Changing a nanobody's interface with a heavy metal transporter

The target is a heavy metal transporter from Bacillota, possibly just one domain of it. Its site combines hydrophobic residues with charged and polar ones, on helices and nearby loops.

Target sequence: MKMVFILNGLDCANCANNLENIINKVEGINSCTINFMTNKLFLDIENEEILEKIIKICNNFEDGVYLKRIA

Starting nanobody: QVQLQESGGGLVQAGGSLRLSCAASGTTGSYFFIGWYRQAPGKEREFVAAIILMDVLIYADSVKGRFTISRDNAKNTVYLQMNSLKPEDTAVYYCAVRLSKRGSRGGEMYWGQGTQVTVSS

Modelled complex:
Amino acid sequence: MKMVFILNGLDCANCANNLENIINKVEGINSCTINFMTNKLFLDIENEEILEKIIKICNNFEDGVYLKRIA
Amino acid sequence: QVQLQESGGGLVQAGGSLRLSCAASGTTGSYFFIGWYRQAPGKEREFVAAIILMDVLIYADSVKGRFTISRDNAKNTVYLQMNSLKPEDTAVYYCAVRLSKRGSRGGEMYWGQGTQVTVSS
């Protein structure tokens, strides 16, 4: 299941890489790509149950980080 | 300040098992990330296993099926059960913590002193 989000609130490209690496280790993730320059997060997951875990991870990674689904 | 104390390292033969412990203290906040990294001589520190948001377990591909991470909430302790050990698992193992929502940007990683694990053939 492929999805695209706006990912707001990250401070730097290294922060985006760290978050991307964490998400890609979660069971049920096919792929996750964060493009810091465009503030987009591309997500491919096995099932919708994984999505709530990813949203929680992002919301709790840093103050002010959140996702807005656009596709 | 978070303080981390590792224990449980040692020398073991290939195929054997070890259980690492990490006791965490010095914070009233909740953990975003608590887990284990390792560093072999001449190599960069690499991720091993972690608990995210006290709920989601993640593992490096190289240890899946052999290592199990767990926690004891009552004692603020995280364990790494390492089974079917191989010589390539030889490294210094570090406990690591990143705190959740501290009212500031970006959490720092806090590191333990490390514990040596040596796997002989």
């Amino acid at each position: 299941m492929k999805m695209v989000f706006i990912l707001n609130g990250l401070d730097c490209a290294n922060c985006a890489n760290n978050l991307e690496n964490i998400i890609n280790k979660v069971e049920g993730i096919n792929s996750c790509t964060i493009n810091f320059m465009t503030n987009k997060l591309f997500l491919d997951i096995e099932n919708e149950e994984i999505l709530e875990k990813i949203i929680k991870i992002c919301n709790n990674f840093e103050d002010g980080v959140y996702l807005k689904r656009i596709a | 300040q978070v303080q981390l104390q590792e224990s449980g390292g040692g020398l073991v033969q290939a195929g054997g098992s070890l259980r690492l412990s990490c006791a965490a203290s010095g914070t009233t906040g909740s953990y975003f990330f608590i887990g284990w990294y390792r560093q072999a001589p001449g190599k960069e520190r690499e991720f091993v296993a972690a608990i995210i948001l006290m709920d989601v377990l993640i593992y490096a591909d190289s240890v899946k099926g052999r290592f199990t991470i767990s926690r004891d909430n009552a004692k603020n302790t995280v364990y790494l059960q390492m089974n079917s050990l191989k010589p390539e698992d030889t490294a210094v193992y570090y406990c690591a913590v990143r705190l959740s929502k501290r009212g500031s940007r970006g959490g720092e990683m806090y590191w333990g002193q490390g514990t040596q694990v040596t796997v002989s053939s």

Numbering runs sequentially along each chain, not by an antibody scheme. Every structure and binding effect described here is computed rather than measured. Each step alters the baseline, the best design so far, which is initially the starting nanobody.

The first step makes the changes F32->I, I52->V and R105->K. In CDR1, F32 packs against the target's I22, I57, N60 and F61. I52 in CDR2 shares I22 and I57, while R105 in CDR3 grazes target D11. Predicted affinity decreases, and the variant has no reliable pose. Shrinking two side chains over the same hydrophobic patch probably leaves it poorly covered.

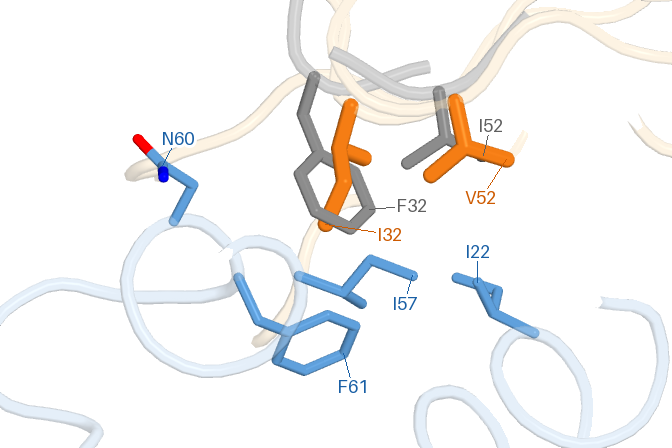
F32->I and I52->V, with old side chains gray, new ones orange, and target I22, I57, N60 and F61 blue. Here and below, any dashes link polar atoms that lie close in one sampled model; only those that persist from model to model count as bonds in the text.

Next come V56->I and L57->P in CDR2. V56 rests on target V26, and L57 has no lasting contact. Predicted affinity increases, making this the baseline. I56 keeps V26 and also reaches the target's K53 and I57, while P57 stays off the interface. The extra methyl group plausibly fills a gap, though proline may also help by stiffening the loop.

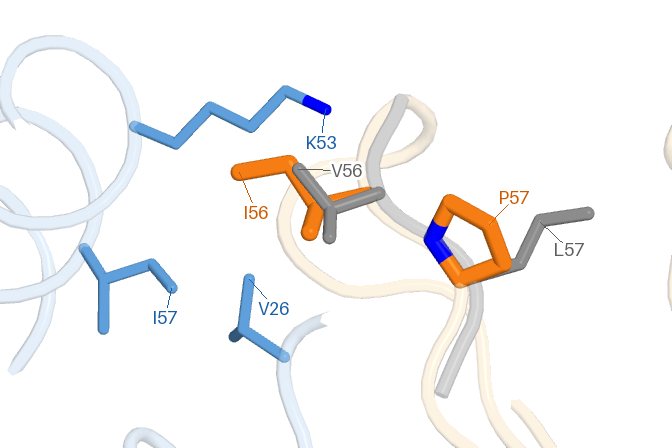
V56->I and L57->P near target V26, K53 and I57.

I52->S and R102->W replace the binder's I52, which lies on target I22 and I57, and its CDR3 arginine, which lies on target D63. There is a large decrease in predicted affinity, with no dependable pose. Serine is probably too small and polar for that patch, although the bulky tryptophan could share the blame.

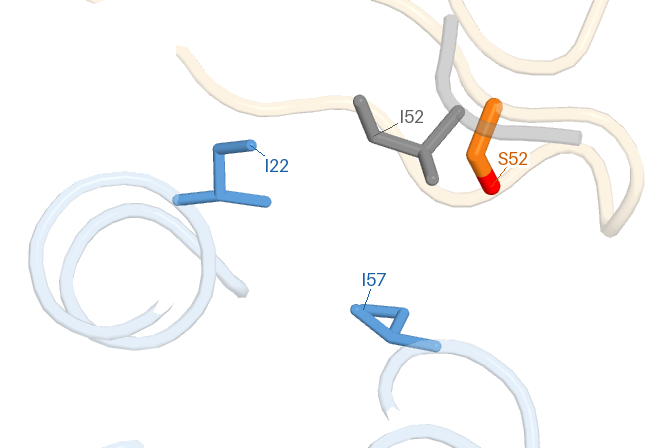
I52->S laid onto the earlier pose, beside target I22 and I57.

The next step combines F32->L, Y59->L and R98->I. F32 covers the hydrophobic patch, whereas Y59 in CDR2 and R98 in CDR3 only brush target K25 and F61, respectively. Predicted affinity decreases. L32 keeps the ring's partners, L59 loses touch, and I98 meets target N18 and I22. The pose shifts, separating binder D55 from target K56 and binder I56 from target V26 and K53. These CDR2 losses may outweigh the new contacts.

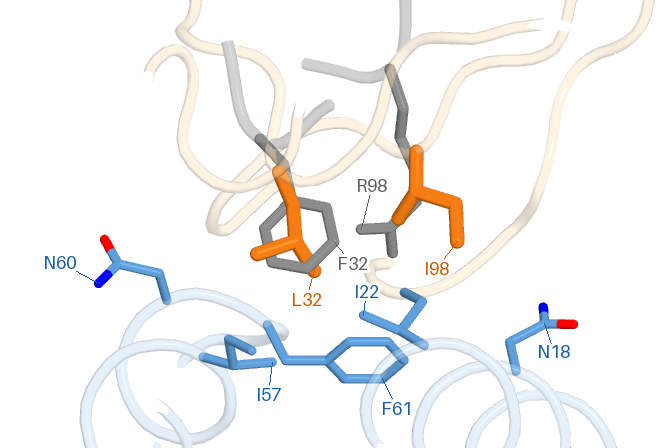
F32->L and R98->I with target N18, I22, I57, N60 and F61.

Now consider M54->F, D55->E and K101->G. In CDR2, M54 has no steady partner and D55 forms a salt bridge with target K56. K101 in CDR3 now just grazes target D63. Together the changes increase predicted affinity and enter the baseline. F54 makes no steady contact, E55 keeps the bridge, and G101 lightly touches target F61, E62 and D63. Glycine may let the loop settle closer, but the contacts offer no clear explanation.

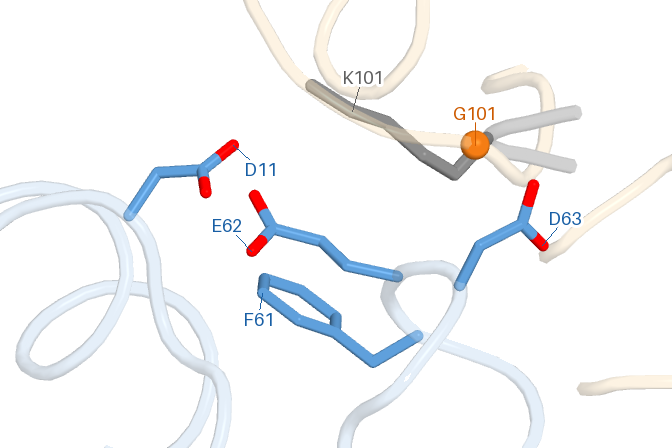
K101->G beside target D11, F61, E62 and D63.

L99->F, G103->K and M109->Q all fall in CDR3. Of the old residues, only G103 touches the target, faintly, at D11 and E62. Predicted affinity is essentially unchanged, so the baseline stays. K103 skims target G9, D11 and D63, F99 and Q109 remain clear, and binder G101 gains a backbone hydrogen bond with target F61. Placing a lysine near acidic residues does not guarantee a salt bridge.

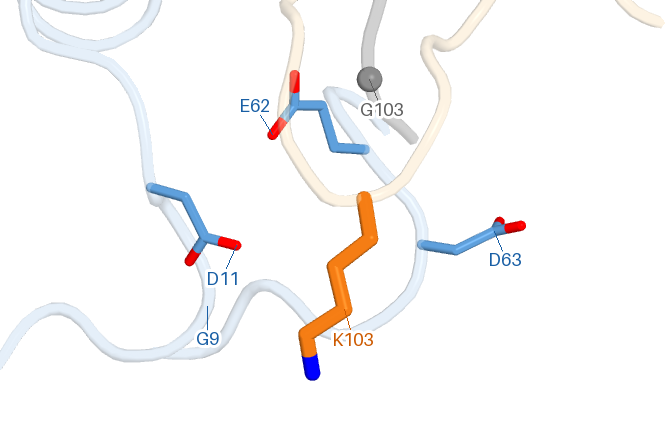
G103->K near target G9, D11, E62 and D63, with the old binder laid onto the new pose.

Also in CDR3 are R98->A and S104->F. In this baseline R98 leans on target F61, and S104 has no regular partner. An increase in predicted affinity carries both changes forward. A98 leaves the interface, while F104 packs against target N18 and I22. The pose shifts: binder G101 hydrogen-bonds with the backbone of target F61, and binder R102 and R105 meet target E62 and C15, respectively. Removing one long side chain and adding a ring probably lets the loop cover more hydrophobic surface.

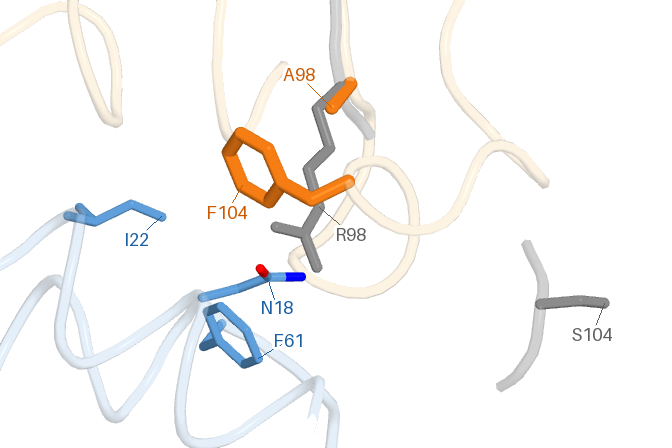
S104->F and R98->A near target N18, I22 and F61, with the old binder laid onto the new pose.

I56->D and G101->I alter the residue nestled against target V26, K53 and I57 and the glycine bonded to target F61. Predicted affinity decreases sharply, and no convincing pose emerges. Either change could be responsible, since aspartate brings charge to a largely nonpolar contact and isoleucine may crowd a close backbone approach.

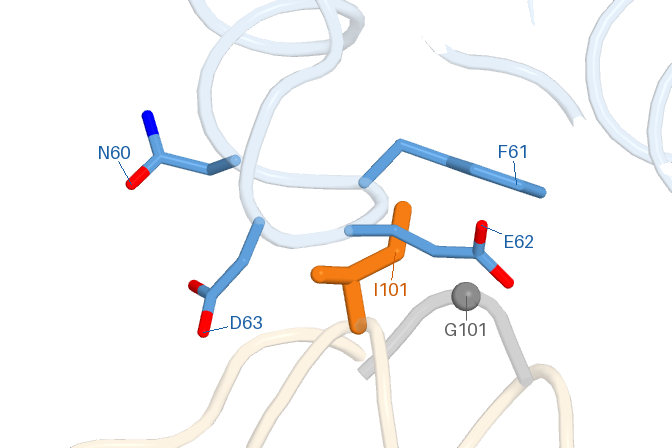
G101->I laid onto the earlier pose, near target N60, F61, E62 and D63.

The following step pairs G29->S and F33->A in CDR1 with S100->T and R105->G in CDR3. Neither CDR1 residue has a steady contact, S100 brushes target F61, and R105 rests on target C15. Predicted affinity increases, and this becomes the baseline. Among the new residues, only T100 touches the target, still lightly at F61. Binder R102 takes over C15, while binder F32 loses target I57 and binder F104 loses target N18. These contacts do not account for the gain, which may come from loop shape.

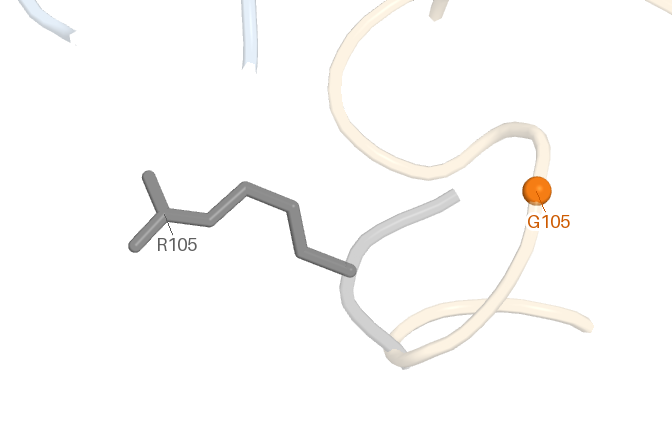
R105->G with the old binder laid onto the new pose and no target residue close enough to draw.

Back in CDR2, the changes are L53->Y and I56->L. L53 packs against target K56, I57 and N60, and I56 against target V26, K53 and I57. The result is a steep decrease in predicted affinity. Y53 retains only N60, whereas L56 keeps its predecessor's partners. The rigid ring may fit badly where an aliphatic chain lay, though leucine's different branching could also matter.

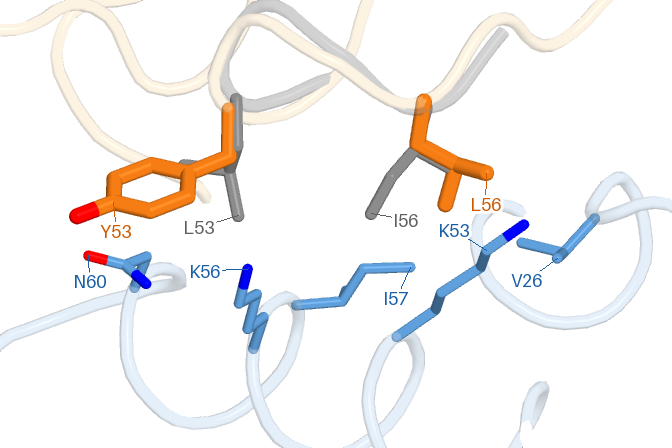
I56->L and L53->Y with target V26, K53, K56, I57 and N60.

I58->E and F104->A replace a CDR2 residue lying on target K25 and V26 and the ring lying on target I22. Predicted affinity decreases greatly, leaving no trustworthy pose. Both changes remove hydrophobic packing, which any attraction between glutamate and K25 apparently cannot replace.

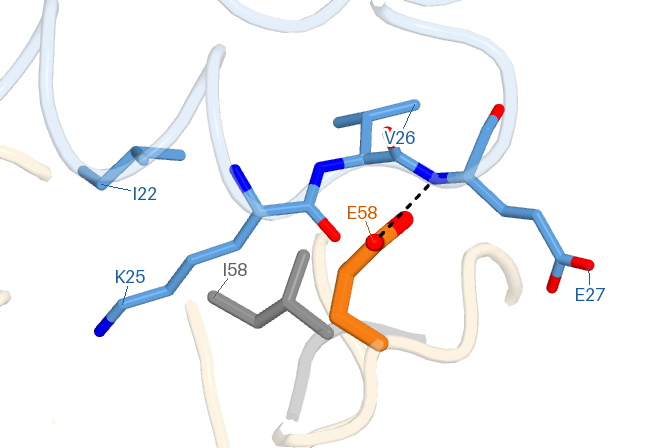
I58->E near target I22, K25, V26 and E27.

Another step brings together F32->L, I52->T, E55->Y and F104->P. The binder's F32, I52 and F104 converge on target I22, and E55 pairs with target K56. Again predicted affinity decreases heavily, and the pose is uncertain. Thinning the cluster around I22 while removing a salt bridge is the likely cause, but the individual effects cannot be separated.

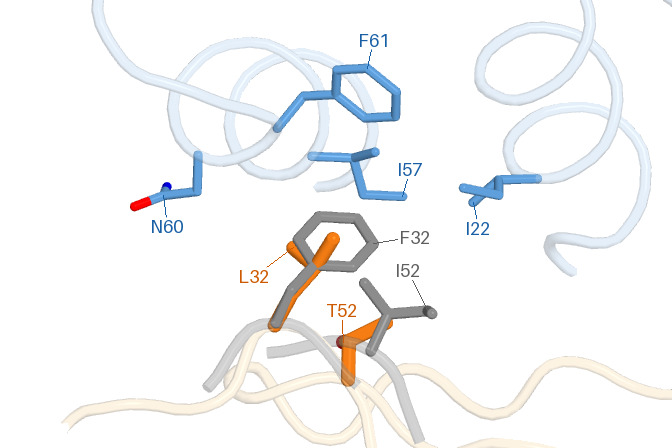
F32->L and I52->T laid onto the earlier pose, with target I22, I57, N60 and F61.

With I58->V and G105->N, the old isoleucine sits on target K25 and V26, and the glycine has no steady partner. Predicted affinity decreases. V58 keeps the same neighbors, and N105 just reaches target N18 and N21. Valine may fill the space less completely, or asparagine may restrict the loop.

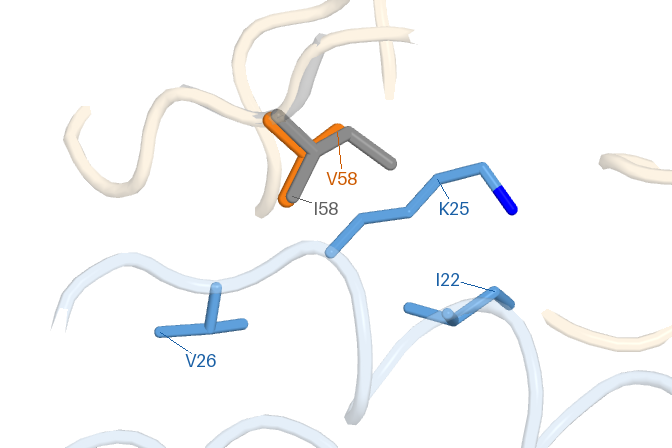
I58->V beside target I22, K25 and V26.

L53->M and Y59->T exchange the leucine on target K56, I57 and N60 and the tyrosine skimming target K25. Predicted affinity holds about level, and the baseline is retained. M53 keeps K56 and N60 but gives up I57, T59 still skims K25, and binder I56 picks up target K56. A flexible, nonpolar chain seems an adequate substitute at position 53.

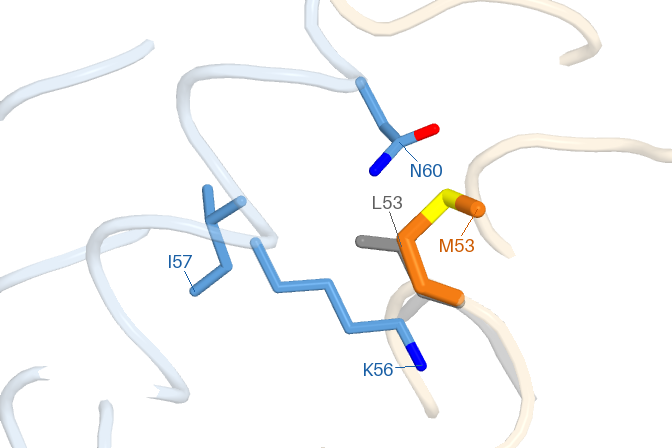
L53->M beside target K56, I57 and N60.

I58->Y and G101->Y put rings in place of the binder's contact with target K25 and V26 and its backbone link to target F61. A large decrease in predicted affinity follows, without a credible pose. One or both positions probably lack room, consistent with the earlier variant carrying isoleucine at 101.

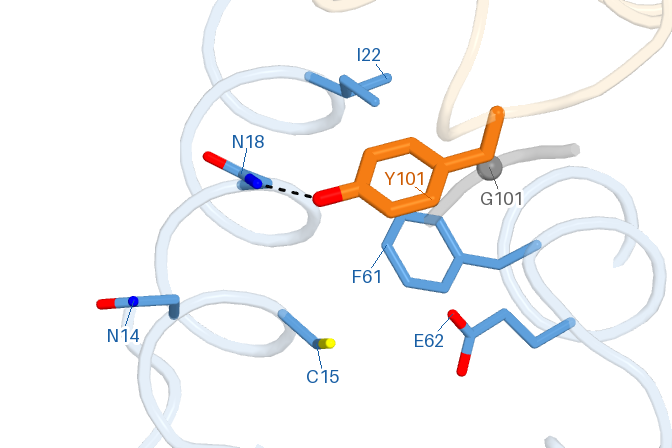
G101->Y near target C15, N18, I22, F61 and E62.

L53->R and E55->I alter two residues that pack against target K56, the glutamate also pairing with its charge. Predicted affinity decreases. R53 touches K56 and hydrogen-bonds to target N60 but loses target I57. I55 keeps the packing without the salt bridge. Methionine at 53 lost I57 with no net penalty, so the likelier cost is trading a negative charge for a positive one beside the lysine.

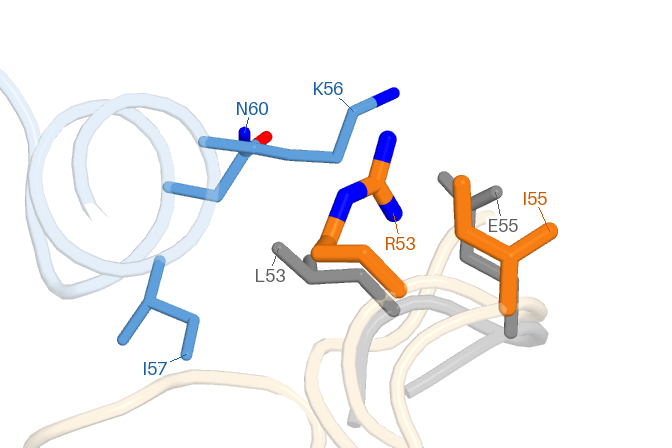
L53->R and E55->I with target K56, I57 and N60.

In the step F32->H and R102->N, the old phenylalanine covers target I22, N60 and F61. The arginine forms salt bridges with target D11 and E62 and lies against C15. Predicted affinity decreases markedly. H32 has no steady contact, and N102 merely brushes target N60 and F61. The pose shifts, and despite new hydrogen bonds to the backbone of target N24 and K25, binder I56 leaves target V26 and binder G101 loses its bond. The more polar ring and the short, neutral amide probably give up two anchors at once.

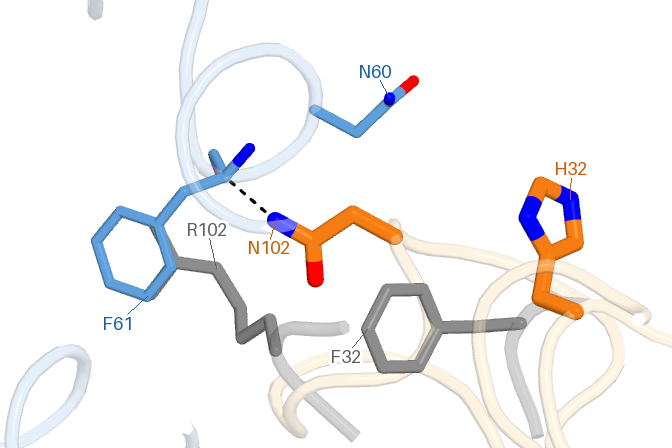
R102->N and F32->H near target N60 and F61, with the old binder laid onto the new pose.

The best design is the baseline established by G29->S, F33->A, S100->T and R105->G. It also carries V56->I, L57->P, M54->F, D55->E, K101->G, R98->A and S104->F. Its predicted affinity is far above the starting nanobody's, and its interface is modelled with confidence.

Final nanobody: QVQLQESGGGLVQAGGSLRLSCAASGTTSSYFAIGWYRQAPGKEREFVAAIILFEIPIYADSVKGRFTISRDNAKNTVYLQMNSLKPEDTAVYYCAVALTGRGFGGGEMYWGQGTQVTVSS

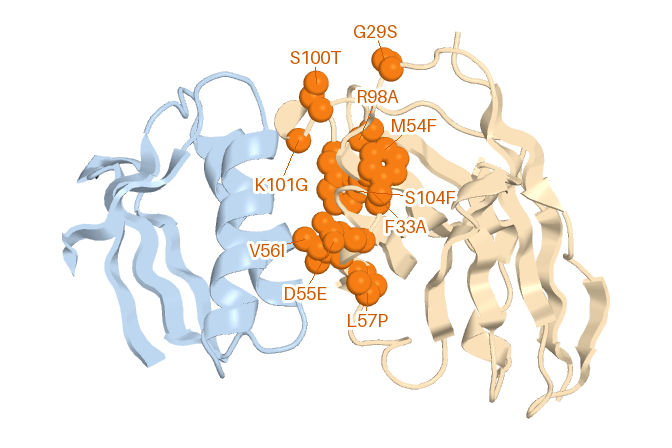
The final complex, with the target pale blue, the binder pale orange, and side chains that differ from the start as orange spheres.

Although changes always came in groups, the predictions favor a hydrophobic center: binder F32, I52 and F104 around target I22, with F32 extending to N60 and F61. Beside it, they favor isoleucine at binder positions 56 and 58 over target V26, and leucine or methionine at 53 against target K56 and N60. Framework F47, never varied, joins I58 on target K25. At the edges, the predictions favor an acidic residue at binder position 55 for target K56, arginine at 102 for target D11 and E62, and glycine at 101 against the backbone of target F61. They argue against smaller or more polar residues in the hydrophobic contacts, tyrosine at 53 or 58, bulk at 101, and loss of the complementary charges.